Mutations in a minibinder against adenosylcobinamide kinase

The surface covered by the binder on adenosylcobinamide kinase from Bacillales comprised a loop near the N terminus, a helical segment with its adjoining loop, and C-terminal strands joined by a turn. All structures and changes in binding described here were predicted by a computational model, and none was observed experimentally.

Target sequence: MHFVTGGAYNGKRKWVKKHYPTASYWCSAYDGAKMEPPVEGEDHYVVVVEGVEHWVGALLEEETTLSAVREKMAKGVQAWLEWEKENDKRKLIIIGTDISKGIVPIEKHDRMWRDGVGWVYQDIAEQAEKMDVIWYGVAQQLK

Starting binder, 81 residues: GPLYIFIPPLNPSEEAFQKLRDAHKKVGIKDPDDTTAEAELLEEIDDKTFLYKIIPISKDGKRLTMEATFYPDGVLFKILN

A model of the two together, with the target as the first chain:
């Protein structure tokens, strides 16, 4: 799996489209999609999963703890990784916006969101074969 | 002297981003996300350190000229105009 991250205003989506022009399915949290692989019988090989930070935010409205949010996100990522492994022609790209560290939010919900995203990104990065941070369309390869 | 902005790869501070946004605004770029960037590798300083010239260009032709040094622990932006 290829994890692509970076701050807002850095061209992550455009970079992924350029490097994966055959991506046939975009699972986007911004469009209200669930973090679930395609149903059996659909022919997708190169897939983009985007808006990880948005799913974390949505789960925080439903769950009582960061541990519960982190576990649900880990299950979703694992389902996608299993999907990728079932066929050696499949390629999964995960895009997440880095909303983390600098100024600690005063309100508990905003702090929980930044902490939750940070934990989830650490879990995703650990599973990734490749990891890139995008700056104005330029990739900084971390893995 | 030129403005320098250092941004770590995973944890950009809001302050560092605001400085970068302000640099765009100073040259008349209202939305940094609504730009096309030209990027040119100037120098491979070593195996992990790269110097780029980066020029975001707005739809109405406004340009910000920067140099970016990509270190393993972050990116140092040098604002040239």
């Amino acid at each position: 799996m290829h994890f692509v991250t970076g701050g807002a205003y850095n061209g992550k989506r455009k970079w992924v489209k350029k490097h994966y022009p055959t991506a046939s399915y975009w699972c986007s949290a911004y469009d209200g999609a669930k973090m679930e692989p395609p149903v059996e019988g659909e022919d997708h090989y190169v897939v983009v999963v985007e808006g990880v930070e948005h799913w974390v935010g949505a789960l925080l409205e439903e769950e009582t703890t960061l541990s519960a949010v982190r576990e649900k996100m880990a299950k979703g990522v694992q389902a996608w990784l299993e999907w990728e492994k079932e066929n050696d022609k499949r390629k999964l790209i995960i895009i997440g916006t880095d909303i983390s560290k600098g100024i600690v939010p005063i309100e508990k919900h905003d702090r929980m969101w930044r902490d939750g995203v940070g934990w989830v990104y650490q879990d995703i990065a650990e599973q990734a074969e490749k990891m890139d941070v995008i700056w104005y369309g330029v990739a900084q390869q971390l893995k | 002297g030129p403005l320098y902005i250092f941004i770590p790869p995973l944890n950009p501070s809001e302050e560092a981003f605001q400085k970068l946004r302000d640099a765009h605004k100073k040259v008349g770029i209202k939305d940094p996300d609504d730009t096309t960037a030209e990027a040119e590798l100037l120098e491979e300083i070593d195996d992990k350190t790269f110097l780029y010239k980066i020029i975001p260009i707005s739809k109405d032709g406004k340009r910000l000229t920067m140099e970016a040094t990509f270190y393993p622990d972050g990116v140092l932006f040098k604002i040239l105009n």

Each mutant was built on, and compared with, the best design so far, called the reference. Mutations always refer to the binder. The starting design, which the model could not place reliably on the target, was the first reference.

Mutant 1. With P32L and A37F, predicted affinity was much higher. The binder now took a defined position, with its loop residue Leu32 against target Tyr9, Ile103 and Tyr136, and Phe37, on its second strand, against target Asn10 and Tyr136. The larger nonpolar side chains probably supplied a surface for the target's tyrosines, although their separate contributions were unresolved. This mutant became the reference.

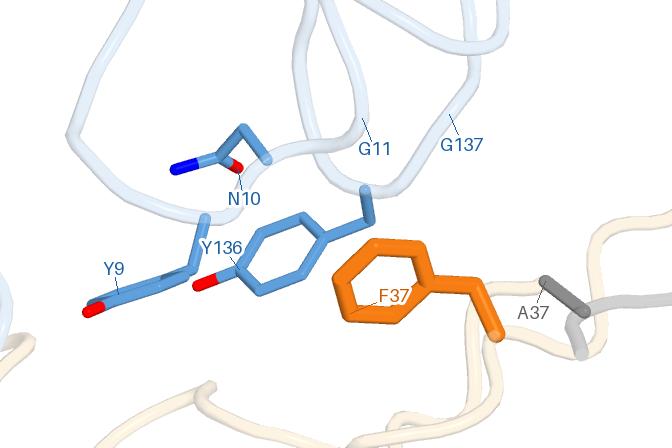
A37F near target Tyr9, Asn10 and Tyr136, with the old side chain in gray, the new one in orange and target residues in blue. In every panel, a dashed line is a polar contact in that particular model; the text follows the consensus of the predictions, so the two can differ.

Mutant 2. R21D and T35I caused a large decrease in predicted affinity. Arg21, on the binder's first helix, had hydrogen-bonded to the backbone of target Gly102 and rested against Ile103 and Pro105, whereas the shorter Asp21 made no lasting contact. Binder Ile35 only grazed target Tyr9. Binder His24 and Leu32 both lost target Ile103, and Leu32 also lost Tyr136, suggesting a wider loosening that could not be assigned to either mutation. Neither was kept.

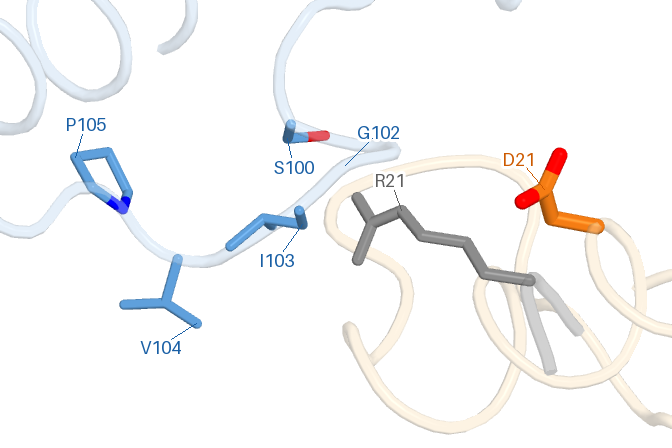
R21D near target Gly102, Ile103 and Pro105.

Mutant 3. The combination of P9Y, H24E, K30V and F37L was far less likely to bind, by the model, and was discarded. No reliable complex emerged. In the reference, binder Pro9 had made a backbone hydrogen bond to target Lys101, His24 had hydrogen-bonded to target Tyr136, and Phe37 had leaned on that same tyrosine. Binder Lys30 was marginal. Removing both rings beside Tyr136 was a plausible cause, but not an isolated one.

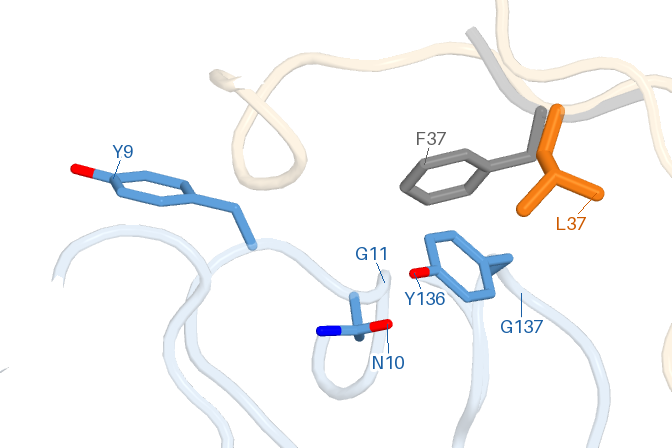
F37L laid onto the reference pose, with target Tyr9, Asn10 and Tyr136.

Mutant 4. For P9L with F37T, predicted affinity was much lower. Binder Leu9 touched target Gln140 and Leu142 but lacked the backbone hydrogen bond to Lys101 made by proline. Binder Thr37 kept target Tyr136 and lost Asn10, perhaps because a small polar side chain could not span what the phenyl ring had covered. The reference was retained.

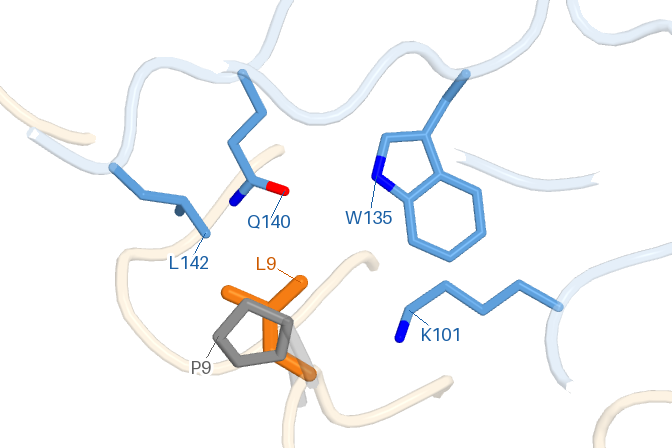
P9L near target Lys101, Gln140 and Leu142.

Mutant 5. Predicted affinity fell steeply with N11L and D31E, which were not carried forward. The model no longer settled on a binding position. Both residues lay in binder loops, where Asn11 had only brushed target Gln122 and Asp31 had brushed target Ile103 and Val104. Such faint contacts did not explain the loss.

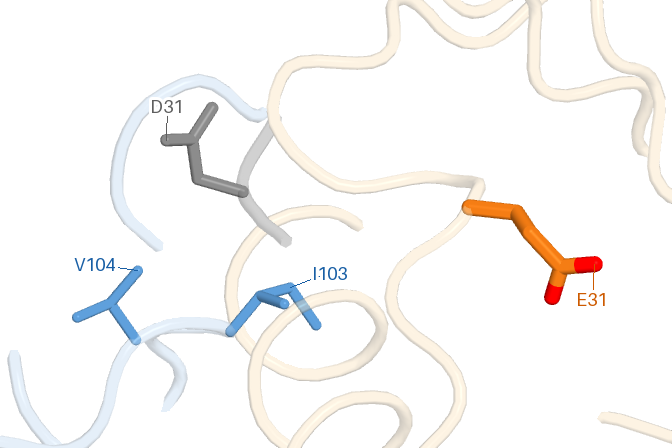
D31E laid onto the reference pose, with target Ile103 and Val104.

Mutant 6. H24Y together with F37I made the binder much less likely to bind, by the model. It adopted a different pose, in which neither new residue held on to the target. Both original side chains had met target Tyr136, and the bulkier tyrosine and branched isoleucine may have been unable to reproduce that fit. The reference stayed unchanged.

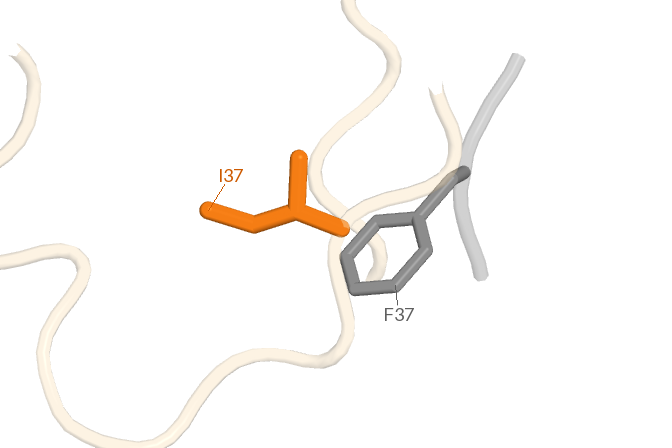
F37I with the old binder laid onto the new pose, where no target residue is close enough to be drawn.

Mutant 7. D31N, D33N and F70A lowered predicted affinity greatly and were dropped. The binder's placement became uncertain. Its Phe70, on the fourth strand, had covered target Trp135, Val138 and Gln140, and alanine offered little of that surface. Its Asp33 had lain against target Tyr9, with Asp31 at the fringe. Either the lost bulk or the neutralized loop could have been responsible.

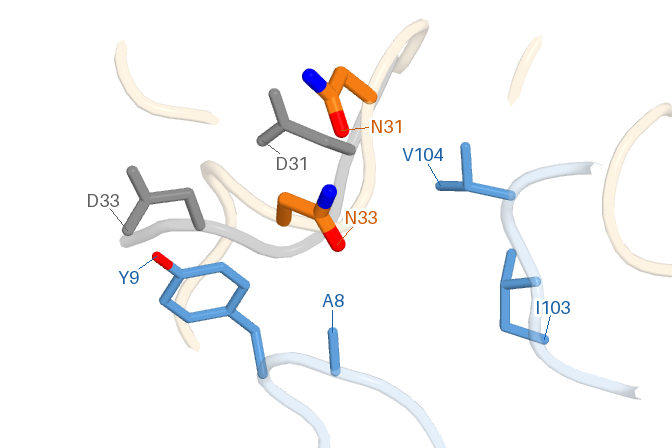
D33N and D31N near target Tyr9, Ile103 and Val104.

Mutant 8. With P9L, F17L, D46S and F70L, predicted affinity increased. Binder Leu9 kept the backbone hydrogen bond to target Lys101 and the contact with Leu142, and extended to Val133 and Trp135. Binder Leu17, in the first helix, retained only target Lys101, and Leu70 only target Gln140, while Ser46 stayed clear of the interface. Both replaced phenylalanines had touched Trp135, so shortening them may have let Leu9 settle into this hydrophobic patch as it had not in mutant 4, which also lacked Phe37. All four mutations entered the reference.

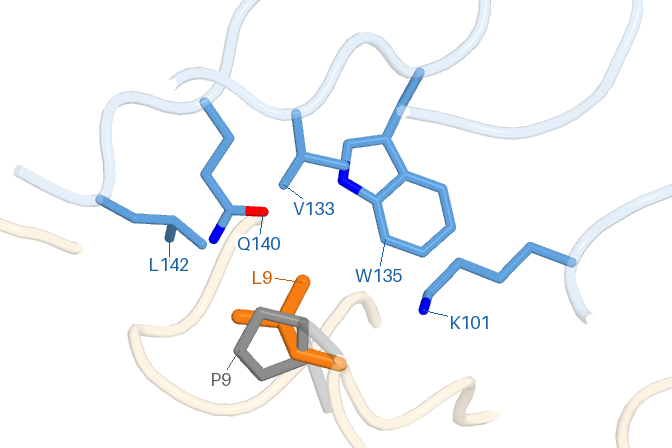
P9L near target Lys101, Val133, Trp135 and Leu142.

Mutant 9. R21D and K30D left predicted affinity essentially unchanged and were not adopted. Binder Asp21 kept target Ile103 but lost Pro105, and Asp30 gave up a glancing contact with the same loop. Binder His24 lost its hydrogen bond to target Tyr136, possibly offset by new contacts of binder Pro12 with Lys101 and binder Leu20 with Tyr136. Arginine at position 21 thus seemed dispensable in this background.

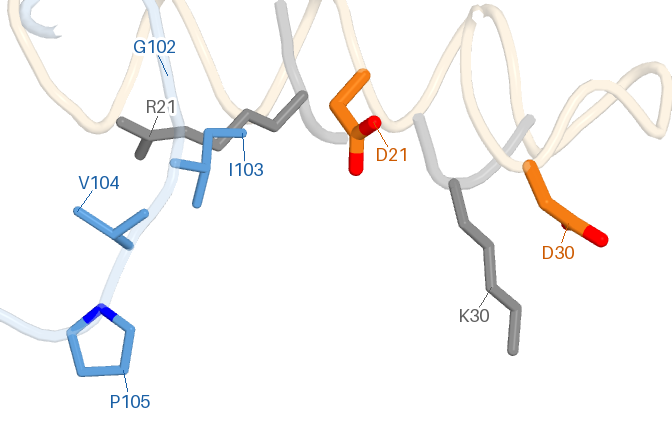
R21D and K30D near target Ile103, Val104 and Pro105.

Mutant 10. The pair H24L and F37N gave a much lower predicted affinity and was set aside. Binder Leu24 still touched target Ile103 and Tyr136 but could form no side-chain hydrogen bond, and Asn37 lost target Asn10. Binder Leu9 lost its bond to target Lys101 and its contact with Val133. New contacts, including a hydrogen bond from binder Arg21 to the backbone of target Ser100, did not compensate. Since mutant 9 had tolerated losing the His24 bond, removal of the Phe37 ring was the likelier cause.

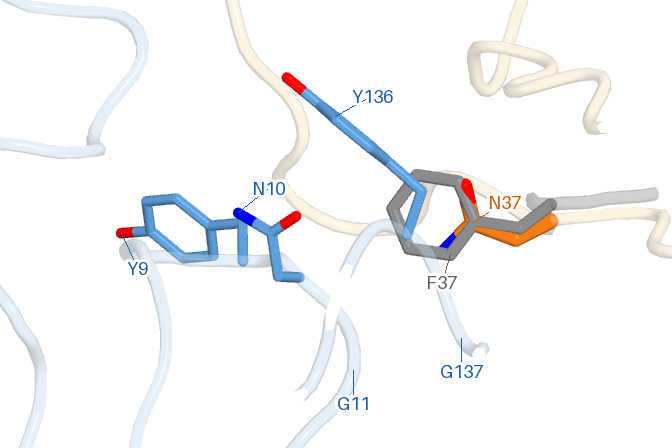
F37N near target Tyr9, Asn10 and Tyr136.

Mutant 11. Carrying D31S, L32D, F37D and L70G, the binder was far less likely to bind, by the model. No dependable pose was found. Carboxylates replaced both nonpolar side chains gained in mutant 1, and burying them against target Tyr9, Ile103 and Tyr136 would probably have been costly. Glycine also removed the side chain that had met target Gln140. None of the mutations was kept.

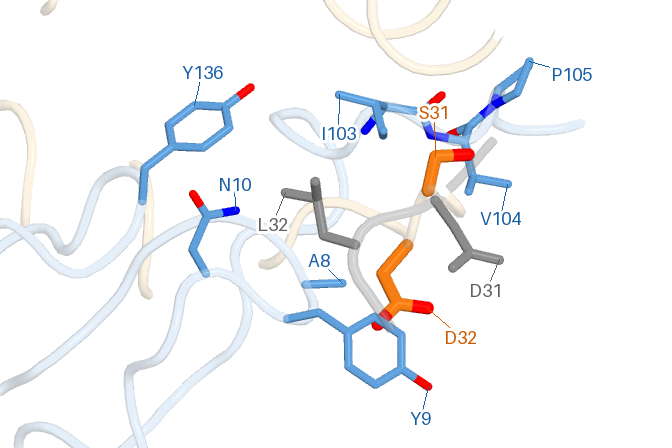
L32D and D31S laid onto the reference pose, with target Tyr9, Ile103 and Tyr136.

Mutant 12. A large decrease in predicted affinity followed D33P, F37I, L70A and F77V, and the reference stood. The model could not position this binder with confidence. Its Phe77, on the fifth strand, had contacted target Trp135 and Tyr136, so the mutations stripped aromatic cover from both ends of the Tyr136 site. The shorter residue 70 and a proline in the loop facing target Tyr9 may have added to the loss.

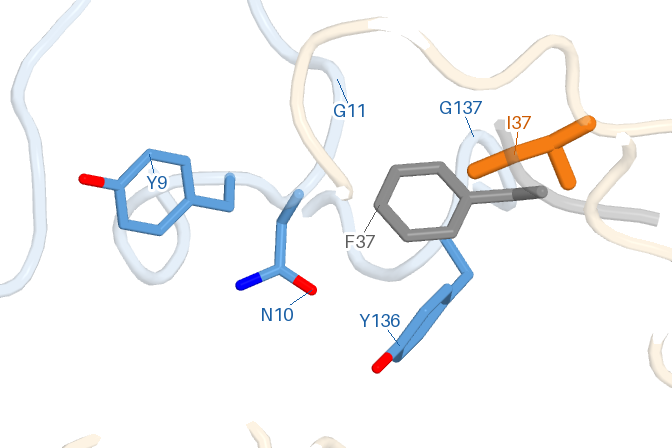
F37I near target Tyr9, Asn10 and Tyr136.

Mutant 13. D33I, Y52I and F77V reduced predicted affinity sharply and were rejected. Again the complex was poorly defined, although binder Phe37 was intact. Binder Tyr52, on the third strand, had rested on target Val138 next to the Phe77 site. Smaller branched residues may have left this face of the sheet underfilled, but an effect of Ile33 near target Tyr9 could not be excluded.

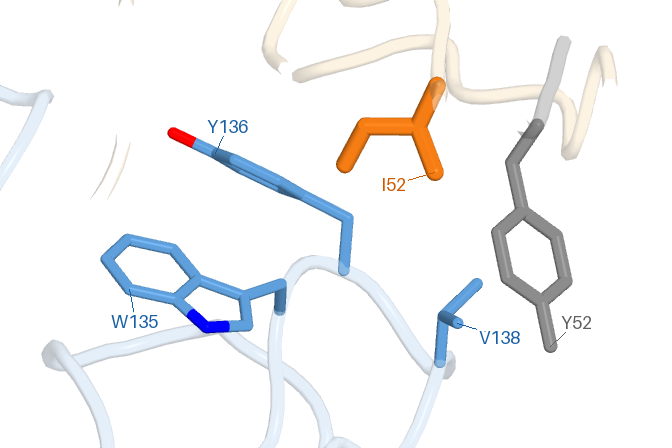
Y52I near target Trp135, Tyr136 and Val138.

Mutant 14. With R21D and L41P, predicted affinity stayed about the same. Binder Asp21 again kept only target Ile103, and position 41 had no persistent target contact before or after. Binder Leu20 gained target Tyr136, while His24 lost its hydrogen bond and Leu32 lost target Tyr9. These shifts apparently balanced out, and the reference was kept.

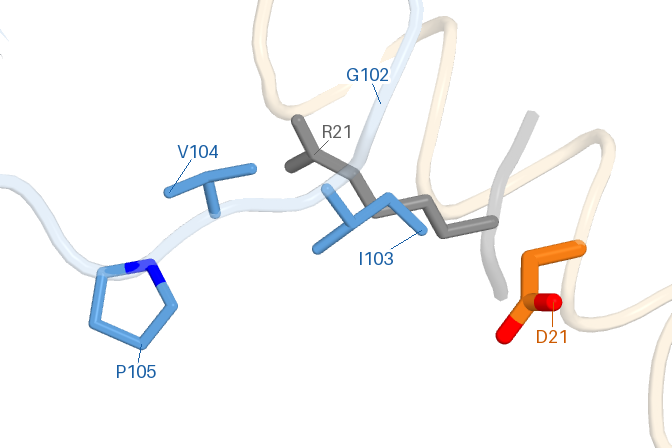
R21D near target Gly102, Ile103 and Pro105.

Mutant 15. Predicted affinity was higher with R21D, D33A and K62N. Binder Asp21 touched target Ile103 alone, Ala33 preserved the contact with target Tyr9, and loop residue 62 remained off the interface. Unlike in mutants 9 and 14, binder His24 kept its hydrogen bond to target Tyr136. A methyl group may have suited the ring of Tyr9 better than a carboxylate, but the contacts did not establish the source of the gain. This mutant became the reference.

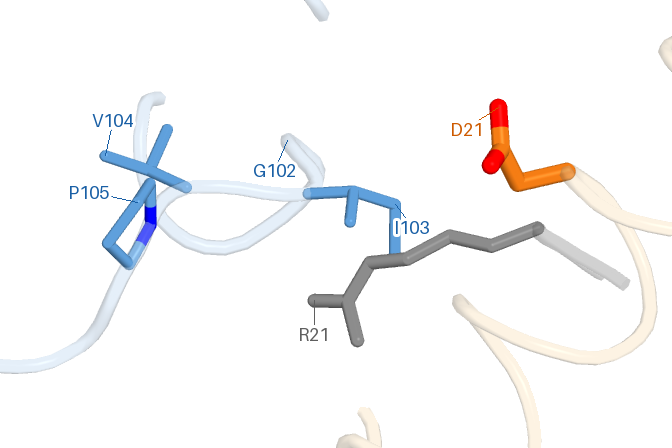
R21D near target Ile103, Val104 and Pro105.

Mutant 16. E14L, Q18L and P56L made binding far less likely, by the model, and were not retained. No convincing pose remained. Binder Glu14 and Gln18, in the first helix, had only skimmed the target loop spanning Ile103 to Ile106, whereas Pro56, on the third strand, had sat against target Tyr136. Leucine may have crowded that site, though the helix mutations were not tested separately.

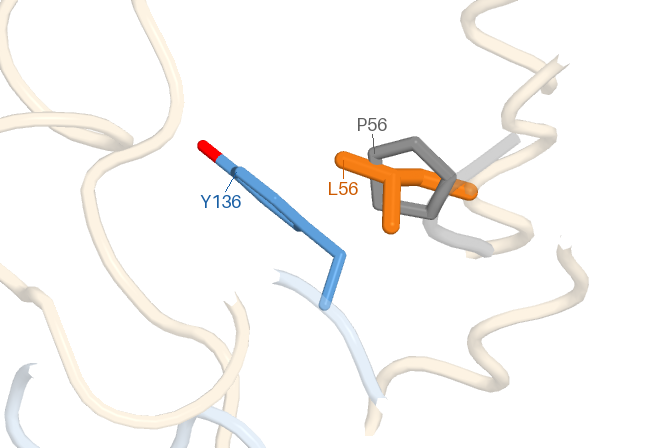
P56L laid onto the reference pose, with target Tyr136.

The best design overall was mutant 15, with a confidently modelled interface and a much higher predicted affinity than the start. It carried P9L, F17L, R21D, P32L, D33A, A37F, D46S, K62N and F70L.

Final binder: GPLYIFIPLLNPSEEALQKLDDAHKKVGIKDLADTTFEAELLEEISDKTFLYKIIPISKDGNRLTMEATLYPDGVLFKILN

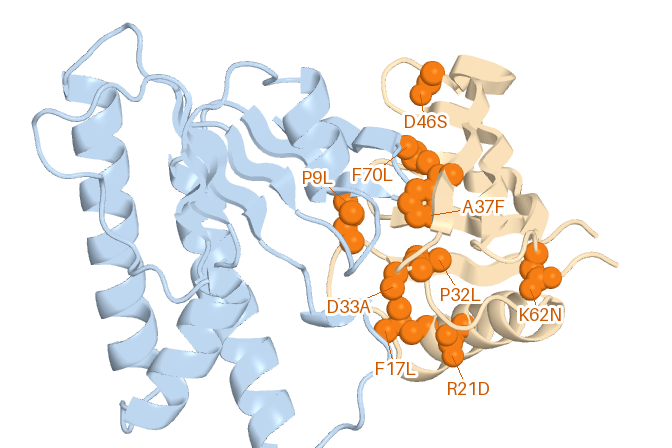
The whole final complex, with the target in pale blue, the binder in pale orange and side chains that differ from the start as orange spheres.

The predictions favored a largely nonpolar enclosure for target Tyr136, formed by binder Leu32, Phe37, Ile54, Pro56, Met66 and Phe77, with a hydrogen bond from His24. Position 37 appeared to need an aromatic ring that also reached target Asn10, since every mutant replacing it had much lower predicted affinity, although none did so alone. Binder Ile7, Leu9, Val75 and Phe77 covered target Trp135, Tyr52 covered Val138, and Leu32 and a small Ala33 met Tyr9. Backbone hydrogen bonds from binder Leu9 to target Lys101 and from binder Tyr71 to target Gln140 completed the interface. Leucine served at binder positions 17 and 70, and position 21 could accept aspartate. As far as combined mutations could show, the model disfavored polar or charged residues at 32 and 37, loss of the rings at 37, 52 and 77, alanine or glycine at 70, and replacement of Asp31 or Pro56.